Interviewer: The target is a DUF1868 domain-containing protein from Herpotrichiellaceae.

Target sequence: MANSSGPTPRQDSPHTDYPVSIGRKFDPDGNVLPFPGNTIICHLSPDHALFRAMLGLYDALGHHKLASLYTLLPPESWHMTVFEGVTDQTREPHVWPADLPLDAPLSRCTDLFKKKLENFGIEGEPPFQMTIVGYDPLIDGIALRAVPATSADETRLRGLRHRLSEVLQLHHPAHDRYSFHISLAYILRRLENQQHQELSDFLEEYRPKLPPHFEMGIPEFCTFEDMFAFNRQFFLGLAPEKT

Starting nanobody, numbered sequentially along its chain: QVQLVESGGGLVQAGGSLRLSCAASGRTSGLKVMGWYRQAPGKQRELVAAILSYDITYYGDFVKGRFTISRGNAKNTVYLQMNSLSVEDTAVYYCAASLNFYNFPLLKNPSKYDYWGQGTQVTVSS

Designer: The structures and binding outcomes are all computational predictions, not experimental measurements.

Interviewer: The binder's F104, in CDR3, rests against the target's Y58, G62 and H63. What would you expect from F104→I?

Designer: Expect weaker binding. Isoleucine keeps only the contact with G62, probably because its shorter, branched side chain cannot span this helical surface as the ring does. The starting design stays.

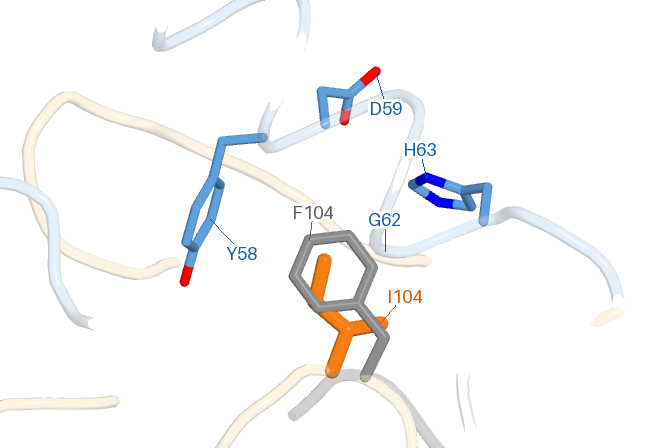
F104→I beside target Y58, D59, G62 and H63, with the old side chain gray, the new one orange and target residues blue. Throughout, dashed lines are the polar contacts of just the one model drawn; a bond that most other predictions lack is treated as absent in the text.

Interviewer: The binder's S53, in CDR2, hydrogen-bonds to target E76, while its F101, in CDR3, touches target Y58, L73, P74 and F228. Does combining S53→G, F101→L and F104→Y give tighter binding?

Designer: No, predicted binding is far weaker, and the design is dropped. No reliable pose emerges. Losing the serine hydroxyl and the ring at 101 could both matter, but the replacements cannot be judged separately.

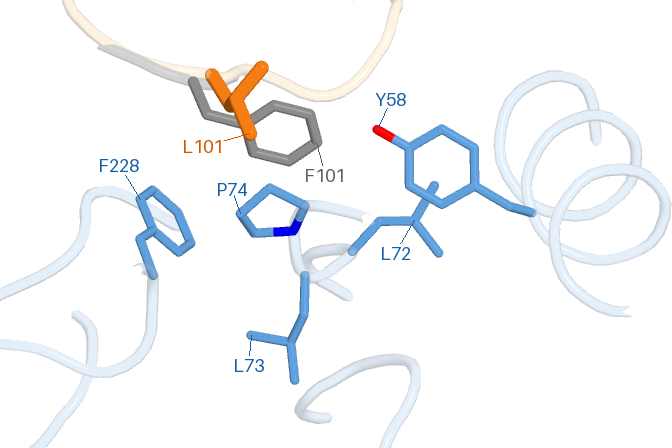
F101→L, overlaid on the earlier pose, with target Y58, L72, L73, P74 and F228.

Interviewer: The binder's I56, in CDR2, touches target L55 and Y58, and its K112, in CDR3, hydrogen-bonds to target N31. Would S53→N, I56→M and K112→S hurt its grip?

Designer: Yes, they are predicted to weaken it, so none is kept. N53 still bonds to E76, and M56 also reaches target D59, but S112 has no lasting contact. The lost bond or methionine's flexibility may contribute.

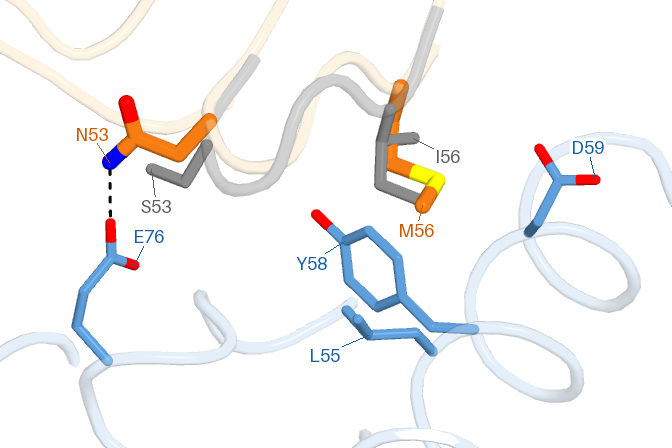
I56→M and S53→N with target L55, Y58, D59 and E76.

Interviewer: The binder's Y54, in CDR2, lies against target F51, L55, P75 and E76. Would Y54→S make the binder better?

Designer: Probably not; it looks far worse in the model, with no dependable placement on the target. Serine is likely too small and polar to cover this largely hydrophobic patch, so tyrosine stays.

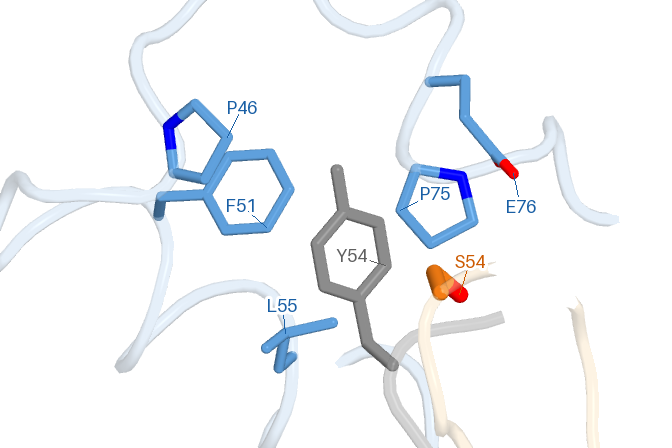
Y54→S with target P46, F51, L55, P75 and E76.

Interviewer: The binder's L99, in CDR3, has no consistent contact with the target. Does L99→S improve binding?

Designer: Yes, predicted binding goes up, making this the best design so far. Serine has no consistent contact either, so the contacts don't explain the gain.

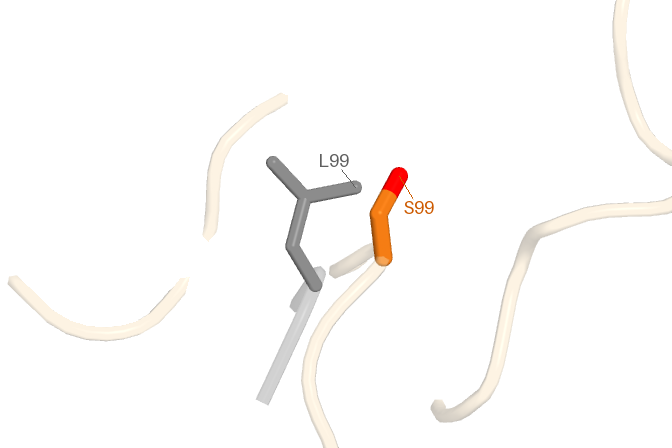
L99→S, with no target residue close enough to draw.

Interviewer: With S99 in place, binder Y54 still touches target F51, L55 and P75. Does Y54→L outperform the best design so far?

Designer: No, it is predicted to underperform badly, and its pose is uncertain. Since leucine fares as poorly as serine, hydrophobicity alone seems insufficient; the patch may need a broad, flat ring. Y54 remains.

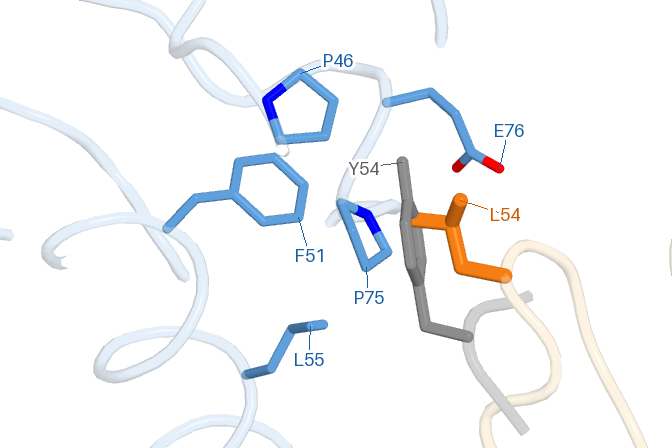
Y54→L with target P46, F51, L55, P75 and E76.

Interviewer: Binder I56 now touches target Y58 and D59, and binder F101 keeps its original partners. In CDR3, N103 touches target T71 and hydrogen-bonds to the backbone of target L72. What would you expect from I56→W, F101→M and N103→S?

Designer: Expect much weaker binding, so these are discarded. The model finds no convincing arrangement. Crowding at 56, the missing ring at 101 and shorter reach at 103 are all possible causes.

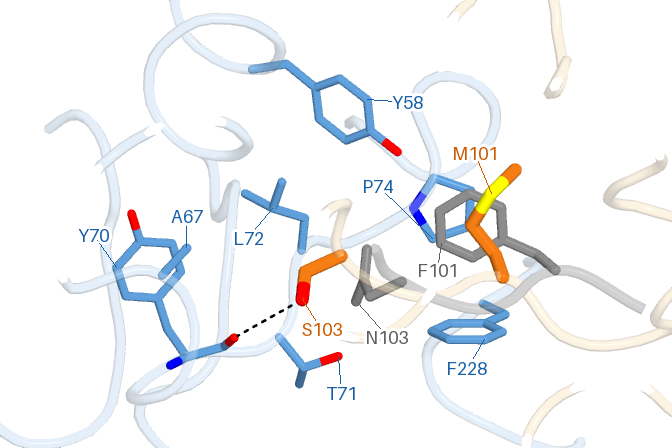
F101→M and N103→S with target Y58, A67, Y70, T71, L72, P74 and F228.

Interviewer: Take that asparagine alone, with its T71 contact and L72 bond. Does the N103→M design bind more tightly?

Designer: No, far less tightly in the prediction, so N103 stays. Methionine still touches T71 but loses the bond to L72. That suggests this site needs a polar group able to pair with the target's backbone.

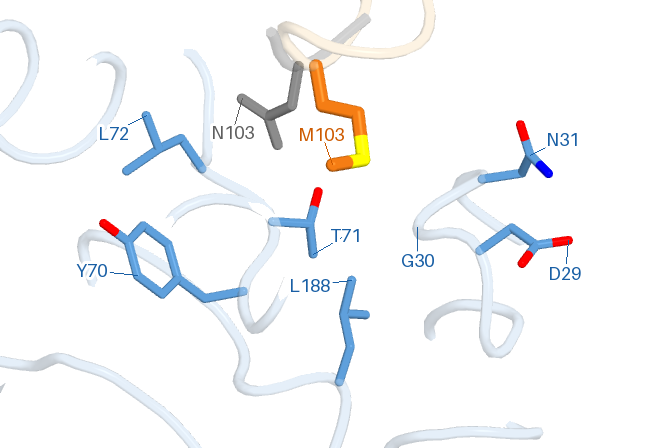
N103→M with target D29, G30, N31, Y70, T71, L72 and L188.

Interviewer: Binder F101 sits among target Y58, L73, P74 and F228. Would F101→Y hurt the grip?

Designer: No, it is expected to improve it, and Y101 joins S99 in the best design so far. The ring still meets P74 and F228 and gains a hydrogen bond to target E76, although the Y58 and L73 contacts go, as does binder K112's bond to target N31. Tyrosine probably suits a hydrophobic site with polar partners at its edge.

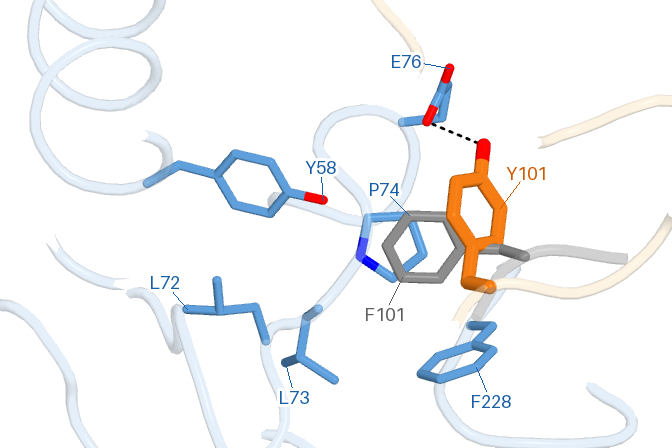
F101→Y with target Y58, L72, L73, P74, E76 and F228.

Interviewer: The binder's own Y58, in CDR2, touches target H63. Its N103 now bonds to the backbone of target Y70, and its F104 covers target Y58, G62, H63 and L72. Would Y58→Q, N103→S and F104→R make it better?

Designer: Probably not; predicted binding is far worse, and all are dropped. Q58 makes no stable contact, S103 bonds to target T71 instead, and R104 meets only G62. Nearby contacts rearrange, and binder T57's backbone loses its bond to H63. Stripping two rings from the helix face plausibly contributes, though no replacement is isolated.

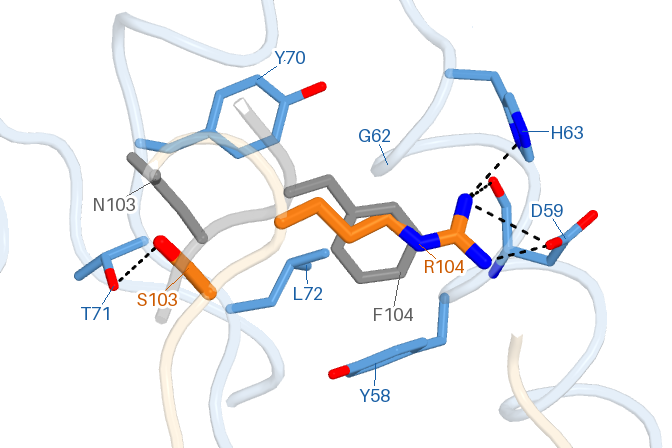
F104→R and N103→S with target Y58, D59, G62, H63, Y70, T71 and L72.

Interviewer: Binder Y58 leans on target H63. Does Y58→F outperform the best design so far?

Designer: No, they are predicted to perform alike, so tyrosine stays. Phenylalanine keeps the H63 contact, suggesting that the ring does the work and the hydroxyl adds little.

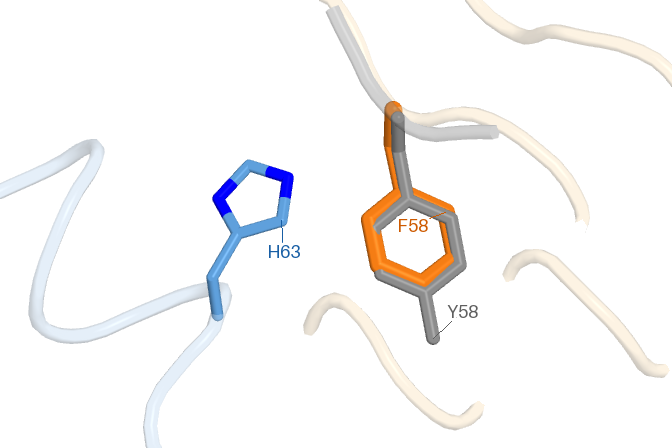
Binder Y58→F with target H63.

Interviewer: Binder Y101 touches target P74 and F228 and bonds to E76, while binder N103 holds target Y70's backbone and F104 covers the helix. Do Y101→D, N103→I and F104→N improve binding?

Designer: No, computed binding is far worse, and the design is set aside. The pose shifts, D101 sits near E76, I103 has no persistent contact, and N104 only grazes target G62 and A67. Repulsion between the two negative charges probably compounds the lost packing and hydrogen bonds.

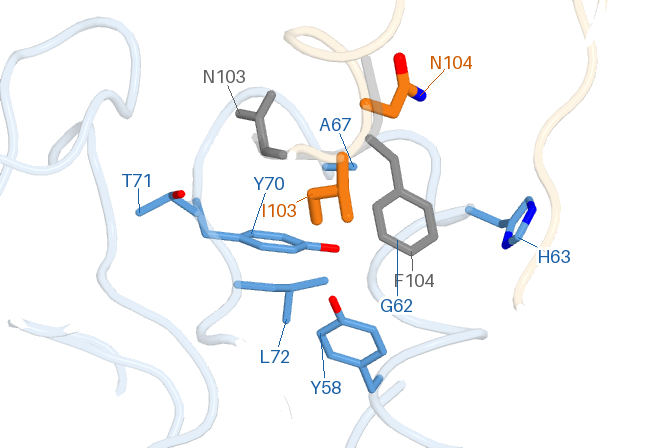
F104→N and N103→I with target Y58, G62, H63, A67, Y70, T71 and L72.

Interviewer: In the binder's CDR3, Y102 brushes target N31, F104 covers target Y58, G62, H63 and L72, and P105 rests on target A67 and S68. What would you expect from Y102→I, F104→P and P105→I?

Designer: Expect stronger binding, probably; all three enter the best design so far. I102 has no regular contact, P104 keeps target Y58 and L72, and I105 skims target D29, G30, A67, S68, Y70 and L188. Binder Y101 trades its E76 bond for bonds to target Y58 and the L72 backbone, and binder Y58 gains target G62. Moving the proline may reshape the loop favorably, but no single replacement can take the credit.

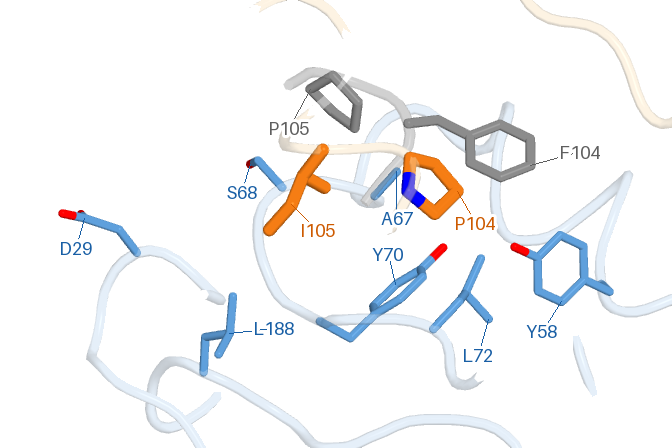
F104→P and P105→I with target D29, Y58, A67, S68, Y70, L72 and L188.

Interviewer: Binder Y58 now lies against both G62 and H63 of the target. Does the Y58→T design bind more tightly?

Designer: No, the model has it binding less tightly, so it is not kept. Threonine scarcely reaches H63, binder T57 loses its backbone bond to that histidine, and binder I56 loses target D59. The ring may help seat this whole stretch of CDR2.

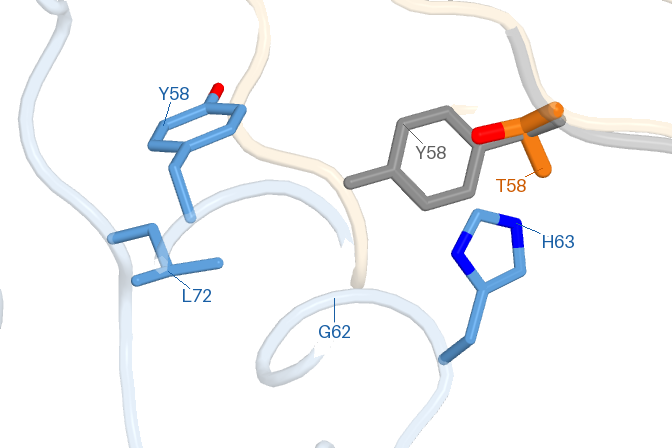
Binder Y58→T with target Y58, G62, H63 and L72.

Interviewer: Binder I56 touches target Y58 and D59, and binder N103 now bonds to target T71 and the G30 backbone. In CDR3, L106 rests on target N31. Would I56→M, N103→Q and L106→R hurt the grip?

Designer: Yes, they are expected to weaken it, and none carries forward. M56 leaves D59 and adds target L55 and P75. Q103 bonds to target T71 and the L72 backbone, while R106 just brushes target D29. Binder Y101 loses its own L72 bond, and T57 its H63 bond. The longer side chains may disturb their neighbors, though their individual effects are unclear.

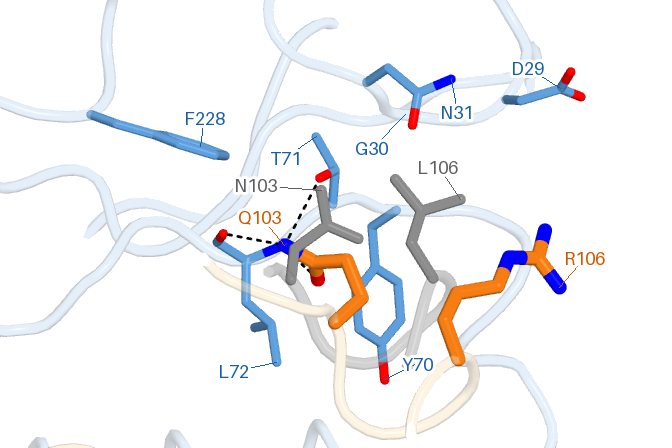
N103→Q and L106→R with target D29, G30, N31, Y70, T71, L72 and F228.

Interviewer: Back at binder Y58, against target G62 and H63, would Y58→W make the binder better?

Designer: Probably not; it looks worse in the prediction, so tyrosine remains. Tryptophan keeps both contacts and adds target Y58, so the contacts don't account for the decline. Its larger ring system may fit less comfortably.

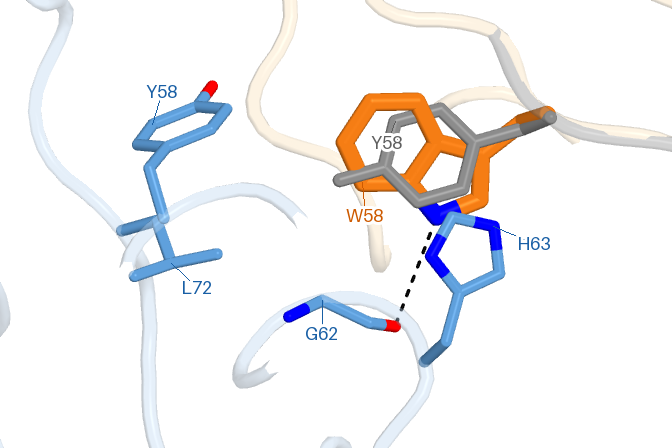
Binder Y58→W with target Y58, G62, H63 and L72.

Interviewer: Binder Y101 bonds to target Y58 and the L72 backbone and touches L72, L73, P74 and F228. Binder P104 meets target Y58 and L72, and binder Y58 still covers G62 and H63. Do Y58→D, Y101→G and P104→T improve binding?

Designer: No, predicted binding is far worse, with no trustworthy pose, so they are rejected. Together they remove two rings and proline's backbone constraint, which probably costs both packing and loop shape.

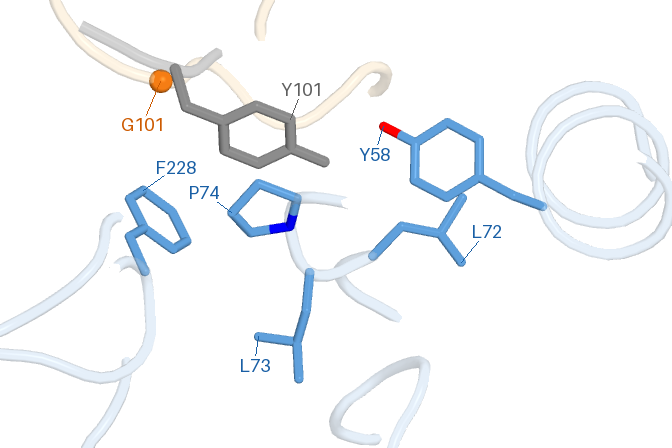
Y101→G, overlaid on the earlier pose, with target Y58, L72, L73, P74 and F228.

Interviewer: Which design is best overall?

Designer: The one carrying L99→S, F101→Y, Y102→I, F104→P and P105→I. It is predicted to bind far better than the start, with a confidently modeled interface.

Its sequence: QVQLVESGGGLVQAGGSLRLSCAASGRTSGLKVMGWYRQAPGKQRELVAAILSYDITYYGDFVKGRFTISRGNAKNTVYLQMNSLSVEDTAVYYCAASSNYINPILLKNPSKYDYWGQGTQVTVSS

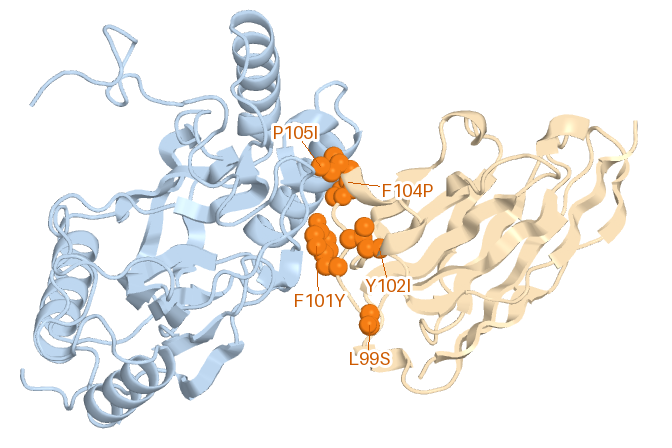
The final complex, with the target pale blue, the binder pale orange and side chains that differ from the start as orange spheres.

Interviewer: What does this target want from a binder?

Designer: In CDR2, the predictions favor tyrosine at 54 against target F51, L55 and P75, and tyrosine or phenylalanine at 58 against target H63. Binder S53 supports them by bonding to target E76, I56 by covering target Y58 and D59, and T57 by a backbone bond to H63.

In CDR3, they favor tyrosine at 101, which combines hydrogen bonding with packing against target P74 and F228, and asparagine at 103 to engage the target's backbone. Serine at 99 helps for reasons the contacts leave open, and I102, P104 and I105 are favored as a set, with position 104 staying against target Y58.

They argue against serine or leucine at binder position 54, threonine or tryptophan at 58, methionine at 103 and isoleucine alone at 104. More tentatively, they disfavor a negative charge near target E76, and every design that removes two of the aromatic rings at binder positions 58, 101 and 104 at once is predicted to bind far worse.